Scientist: How can a nanobody grip a surface of loops and helices where nonpolar side chains mingle with polar groups? That is the problem on the bacterial ribonuclease VapC.

The target is: MTGVPAGLYLADTSAIARVRHEPVRAELTRLGKAGLLATCVVVDLEVLYSARTPAEYARTAALRAAGFVDLPPTPEIARRAREIQAMLARRSQHRAAGCPDILTAAIAEHYGAIVLHYDSDFDHIAAVSGLQTRWVVPRGSIS

The starting nanobody is: DVQLQASGGGSVQAGGSLRLSCVASQNLSSNYVLGWYRQVPGSQRERVALIIRRHRNYAGSVEGRFTISRDNAKNSIYLQMNNLKPEDSAVYYCRAESDDDYWGQGTQVTVSS

In silico complex, binder last:
């Protein structure tokens, strides 16, 4: 079995939230050791929202900054996010993917990163864009 | 198949500067994430600087002191290292990563106090 395809992997909140599952943790660990994990402001804000104290927030932020390559937004990305939603609307699917998913997708597309996820919304986005996506573990293999 | 040749390492006093070079055997498309990593014996390689399309990413410990750049005409990636500190002493590896993952052979940087 071949290893991870090369490229940066923008780890969506849907994948990070499932780290309690050993196969998810194993995949994230493998990519992290290879230096291939990325994040963005959308995912950072979603993940850090769950911190229960200021100290937990600070520790988690520091660990993420050390372990993930940050992919910043740009005005071009903001324009692209609007275009992606418009293209979904032409298929009557603009409600199938929320704002965070579209922004994360637009960021990933801009940098040529693969979205690593456990959220079928990214399949809908990929159908109308150049987004590359990967289920962190096979769909349906965990809850 | 891409080969990467790193050079420019050496010994320097703290506060000094060095410029590392990495020459690729062929042109690398904009899809490659290009960068420099460093490793001290007994530790994992750590990211120093990356070029991701037009974006340049730096580890916090080197930001403001190091500058990564590329010269497409020379198939080269550079790391300008200013205000060097003893903790910057390491073997520096260049990397080009996309569908494939290529590493240079490394070049030693030694910073004495």

Colleague: The structures and binding outcomes are all computational estimates, and none has been measured. Every substitution is in the nanobody, and numbering runs sequentially along each chain, without an antibody scheme.

Scientist: Are arginine 95 to serine, glutamate 97 to aspartate and serine 98 to histidine, all in CDR3, an improvement or a regression?

Colleague: A predicted regression, so the start remains the working design. Originally, Arg95 hydrogen-bonds to the backbone of target Ala34, and Glu97 and Ser98 to that of target Gly7. The variant has no reliable pose; perhaps the shorter side chains cannot reach.

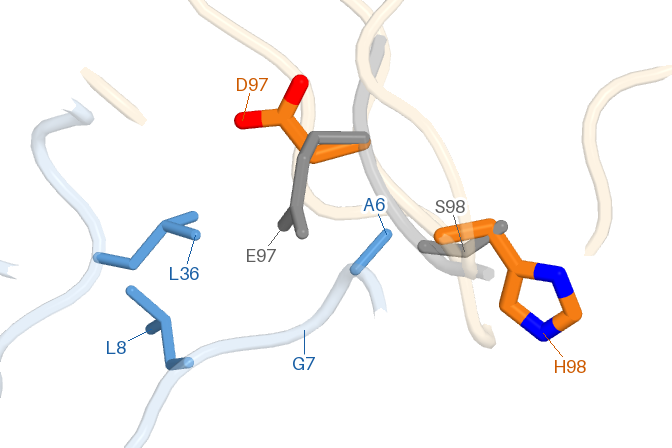
Glutamate 97 to aspartate and serine 98 to histidine, overlaid on the earlier pose near target Gly7 and Leu36, with old side chains gray, new ones orange and target residues blue. Here and below, any dashes link polar atoms that lie close in one sampled model; the text follows the consensus of the predictions, so the two can differ.

Scientist: Are arginine 54 to serine, arginine 56 to isoleucine and serine 98 to glycine an upgrade?

Colleague: Yes, a predicted upgrade, and the new working design. CDR2 positions 54 and 56 make no lasting contact before or after, while the backbone hydrogen bond from 98 moves from target Gly7 to Ala6. Glycine's flexibility may help, though so might shedding positive charge.

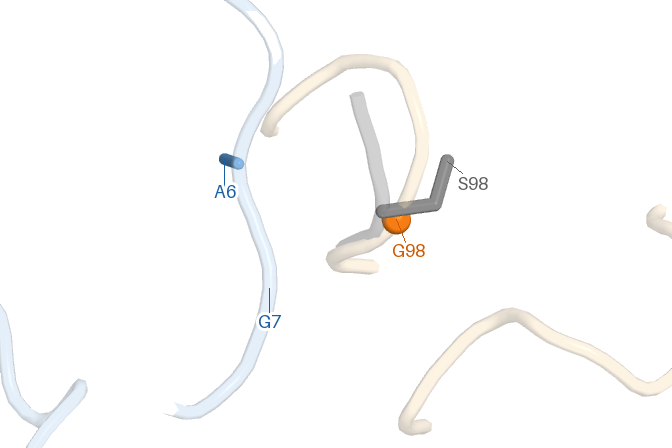
Serine 98 to glycine beside target Ala6 and Gly7.

Scientist: How does a variant with arginine 95 to tyrosine, glycine 98 to arginine and aspartate 101 to glutamate fare?

Colleague: Far worse in the prediction, with no trustworthy pose. Asp101 has no stable contact to lose, so suspicion falls on the other two, which alter residues bonded to the backbone of target Ala34 and Ala6.

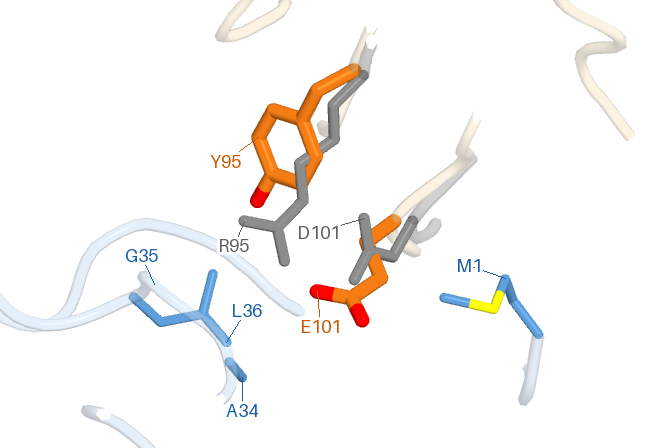
Arginine 95 to tyrosine and aspartate 101 to glutamate, overlaid on the earlier pose near target Ala34, Gly35 and Leu36.

Scientist: Are arginine 53 to threonine, histidine 55 to serine and arginine 95 to histidine predicted to improve on the working design?

Colleague: No, a large step backward, without a dependable pose. In the working design, Arg53 bonds to the backbone of target His110, and His55 rests against target Pro72 and Tyr111. Shortening both, along with Arg95, plausibly weakens both ends of the interface.

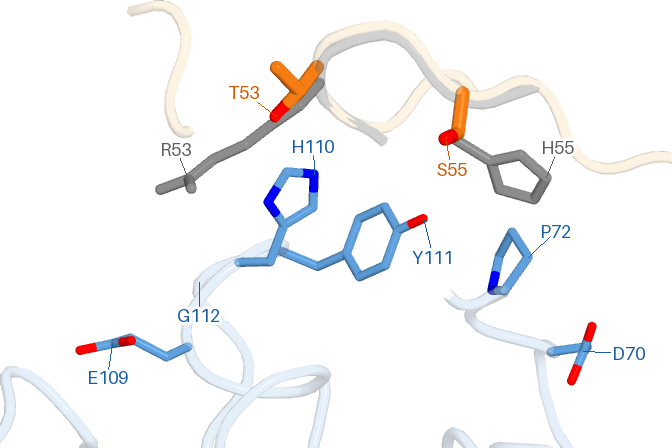
Arginine 53 to threonine and histidine 55 to serine, overlaid on the earlier pose near target Pro72, His110 and Tyr111.

Scientist: Suppose someone swaps in arginine 53 to histidine, asparagine 57 to leucine and glycine 98 to asparagine. Is that an upgrade?

Colleague: No, a steep predicted downgrade, and the pose is uncertain. Histidine may lack the reach that lets Arg53 bond to target His110 while lying against Tyr111. But Asn57, against target Val69, and Gly98 change too, so the blame is unresolved.

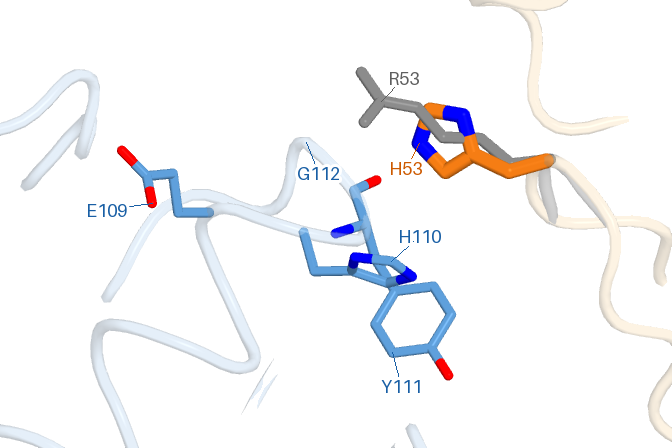
Arginine 53 to histidine, overlaid on the earlier pose near target His110 and Tyr111.

Scientist: Do glutamate 97 to isoleucine, aspartate 99 to valine and aspartate 101 to valine bring improvement or regression?

Colleague: A predicted improvement, and all are carried forward. Ile97 gives up glutamate's hydrogen bond to target Gly7 and its contact with Ala6, but still sits against Gly7 and Leu36. The valines only graze target Ala6. A hydrocarbon probably suits that leucine better than a carboxylate, which is costly to strip of water.

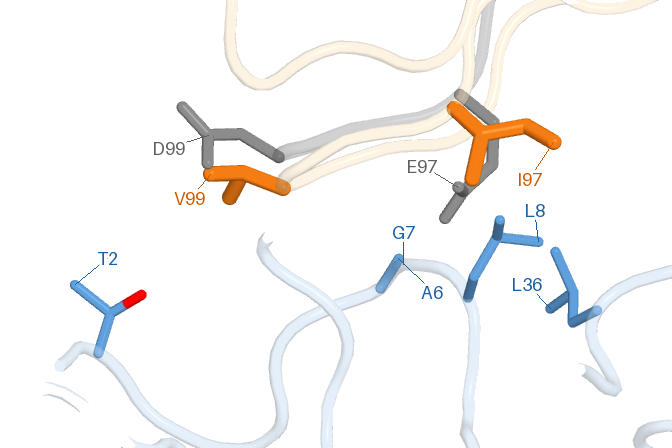
Glutamate 97 to isoleucine and aspartate 99 to valine near target Ala6, Gly7 and Leu36.

Scientist: Are aspartate 100 to glycine and valine 101 to aspartate an upgrade?

Colleague: Yes, a predicted upgrade, so this becomes the working design, with Asp101 restored. Both positions lose their faint touch on target Ala6 and gain nothing. The contacts don't explain the result.

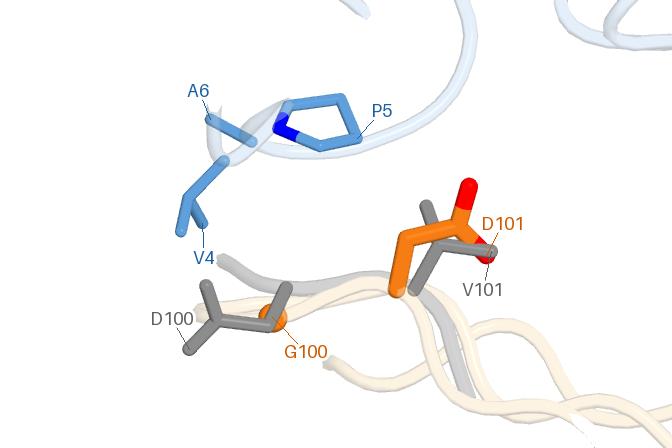
Aspartate 100 to glycine and valine 101 to aspartate near target Val4, Pro5 and Ala6.

Scientist: How does the nanobody fare with valine 33 to isoleucine, leucine 50 to serine and histidine 55 to phenylalanine?

Colleague: Much worse, by prediction, and it docks differently. CDR1 position 33 leaves target Leu8 for Pro72 and Tyr111, while position 55 travels the opposite way, toward Leu8 and Leu36. Leu50's packing against target Val69 gives way to a serine brushing Tyr111. These nonpolar contacts may help set the orientation.

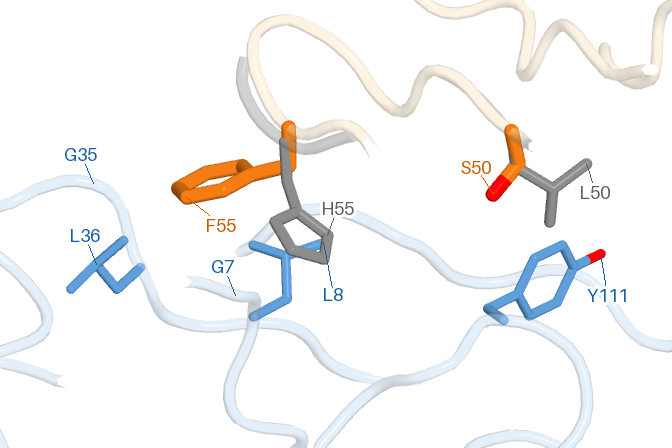
Leucine 50 to serine and histidine 55 to phenylalanine near target Leu8, Leu36 and Tyr111, with the old binder laid onto the new pose.

Scientist: Would isoleucine 52 to glycine, asparagine 57 to tyrosine and arginine 95 to isoleucine be a predicted improvement?

Colleague: No, a major step backward, with no convincing pose. Ile52 nestles among target Leu8, Leu71 and Tyr111, and glycine would probably leave a cavity there. Arg95's hydrogen-bonding group disappears as well, and tyrosine adds bulk near target Val69.

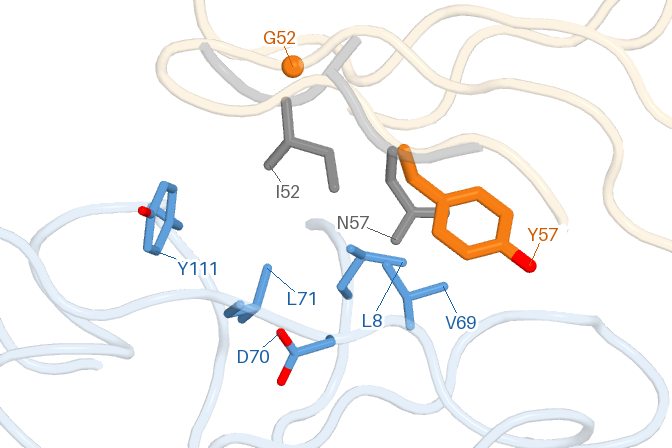
Isoleucine 52 to glycine and asparagine 57 to tyrosine, overlaid on the earlier pose near target Leu8, Val69, Leu71 and Tyr111.

Scientist: Suppose we take valine 33 to arginine, histidine 55 to tyrosine and glycine 100 to tyrosine. An upgrade?

Colleague: No, a large predicted downgrade. Arg33 bonds to the backbone of target Tyr111 and Gly112, Tyr55 adds a bond to that of target Asp70, and Tyr100 reaches target Gly3 and Val4. Yet positions 33 and 52 both let go of target Leu8, and the new bonds apparently cannot repay that lost packing.

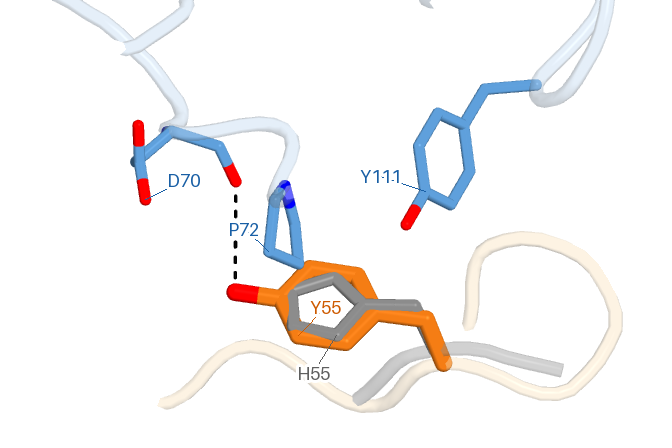
Histidine 55 to tyrosine beside target Asp70, Pro72 and Tyr111.

Scientist: Improvement or regression for arginine 53 to tyrosine, histidine 55 to aspartate and aspartate 101 to glutamate?

Colleague: A severe predicted regression, and no pose is credible. The residues flanking target Tyr111 both change. Tyrosine may not reproduce Arg53's bond to target His110, and aspartate replaces a packing ring with negative charge near target Asp70.

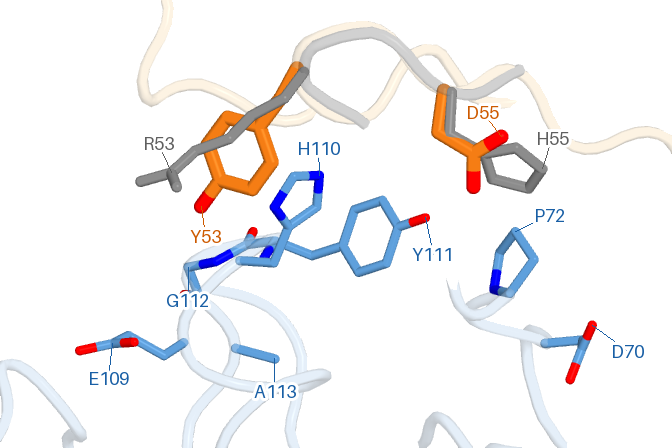
Arginine 53 to tyrosine and histidine 55 to aspartate, overlaid on the earlier pose near target Asp70, His110 and Tyr111.

Scientist: Are isoleucine 97 to tyrosine and glycine 100 to tryptophan an upgrade?

Colleague: No, a big predicted downgrade. Tyr97 keeps target Gly7 and Leu36 and adds Leu8, Trp100 meets target Gly3, and the binder's Gly98 gains a backbone bond with target Gly7. Those gains don't explain the loss, although large rings might strain the loop.

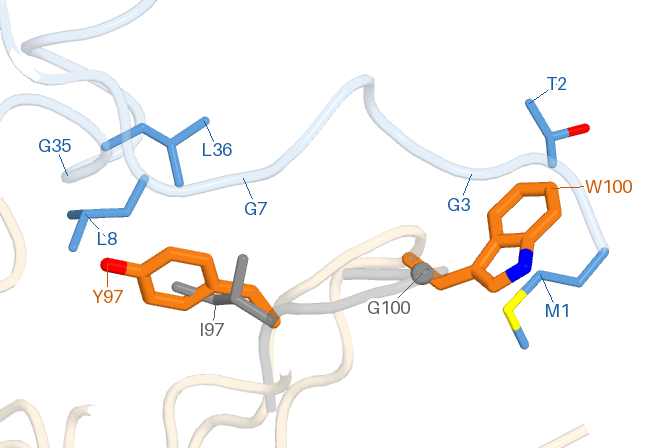
Isoleucine 97 to tyrosine and glycine 100 to tryptophan near target Gly3, Gly7, Leu8 and Leu36.

Scientist: How do asparagine 57 to leucine, glycine 98 to valine and valine 99 to leucine fare?

Colleague: Far worse in the model, with no settled pose. Asn57 only skims target Val69 and Asp70, Gly98 skims target Ala6 and Gly7, and Val99 has no regular partner. With so little contact at stake, loop shape may be the cause, since valine restricts the backbone far more than glycine.

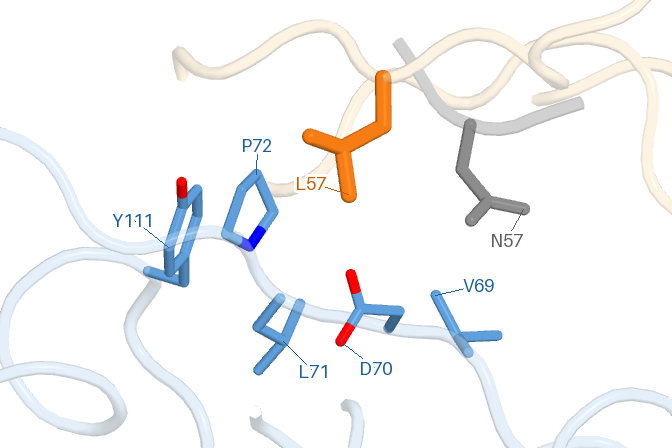
Asparagine 57 to leucine, overlaid on the earlier pose near target Val69 and Asp70.

Scientist: Are valine 33 to isoleucine, histidine 55 to valine and arginine 95 to isoleucine expected to improve matters?

Colleague: No, a long step backward in the prediction. Ile33 retains target Leu8, and Val55 retains target Pro72 and Tyr111. However, Ile95 cannot bond to target Ala34, and the binder's Leu50 slips off target Val69. Those losses likely outweigh a touch gained between the binder's Asp101 and target Ala6.

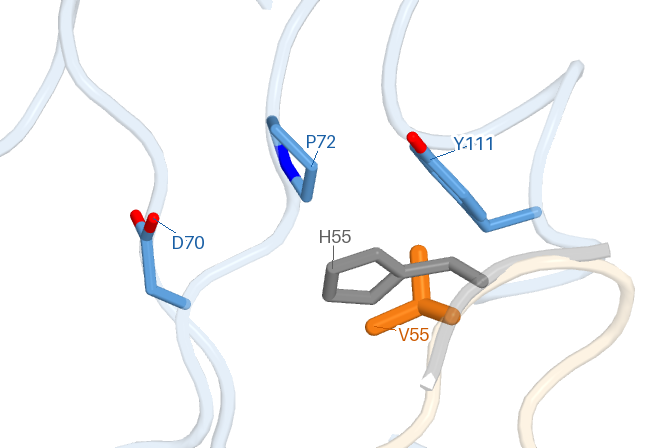
Histidine 55 to valine beside target Pro72 and Tyr111.

Scientist: Suppose we try isoleucine 97 to valine, glycine 98 to leucine and glycine 100 to methionine. An upgrade?

Colleague: No, a predicted downgrade. Val97 keeps target Leu36 but trades Gly7 for Ala6, which Met100 brushes. Leu98 and Val99 form backbone bonds with target Gly7 and Ala6, respectively. The contacts give no clear cause, though losing the glycines may matter.

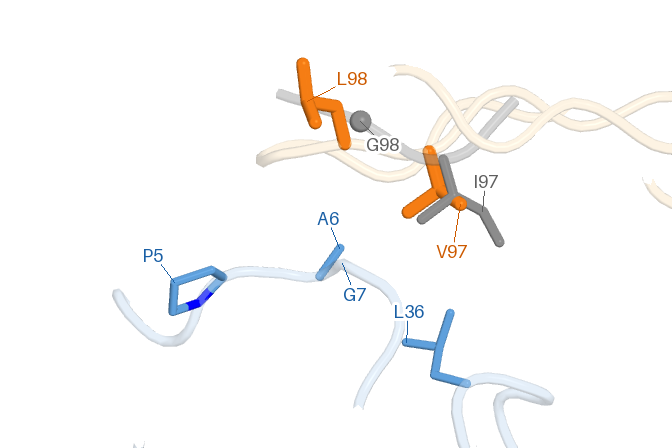
Isoleucine 97 to valine and glycine 98 to leucine near target Ala6, Gly7 and Leu36.

Scientist: Which design comes out best overall?

Colleague: The working design from round seven, predicted to bind far better than the start, with a confidently modelled interface. It carries Ser54, Ile56, Ile97, Gly98, Val99 and Gly100.

Its sequence is: DVQLQASGGGSVQAGGSLRLSCVASQNLSSNYVLGWYRQVPGSQRERVALIIRSHINYAGSVEGRFTISRDNAKNSIYLQMNNLKPEDSAVYYCRAIGVGDYWGQGTQVTVSS

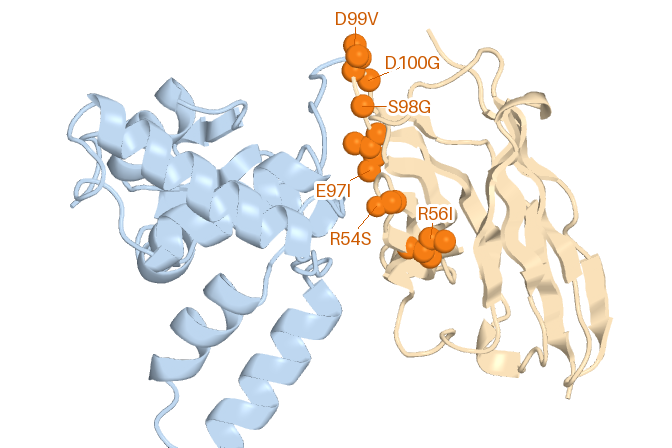
The final complex, with the target pale blue, the binder pale orange and side chains that differ from the start as orange spheres.

Scientist: So what does this target want from a binder?

Colleague: The predictions favor a nonpolar core of moderate size: binder Val33 on target Leu8, Leu50 on Val69, Ile52 among Leu8, Leu71 and Tyr111, and Ile97 against Gly7 and Leu36. Around it, they favor long hydrogen-bond donors, binder Arg53 and Arg95, reaching the backbone of target His110 and Ala34, with the His55 ring against target Pro72 and Tyr111.

Substitutions always come in groups, so each preference is an inference. Still, the predictions argue for keeping both arginines and His55, leaving glycine at binder positions 98 and 100, and avoiding bulky CDR3 side chains or new hydrogen bonds that come at the expense of core packing.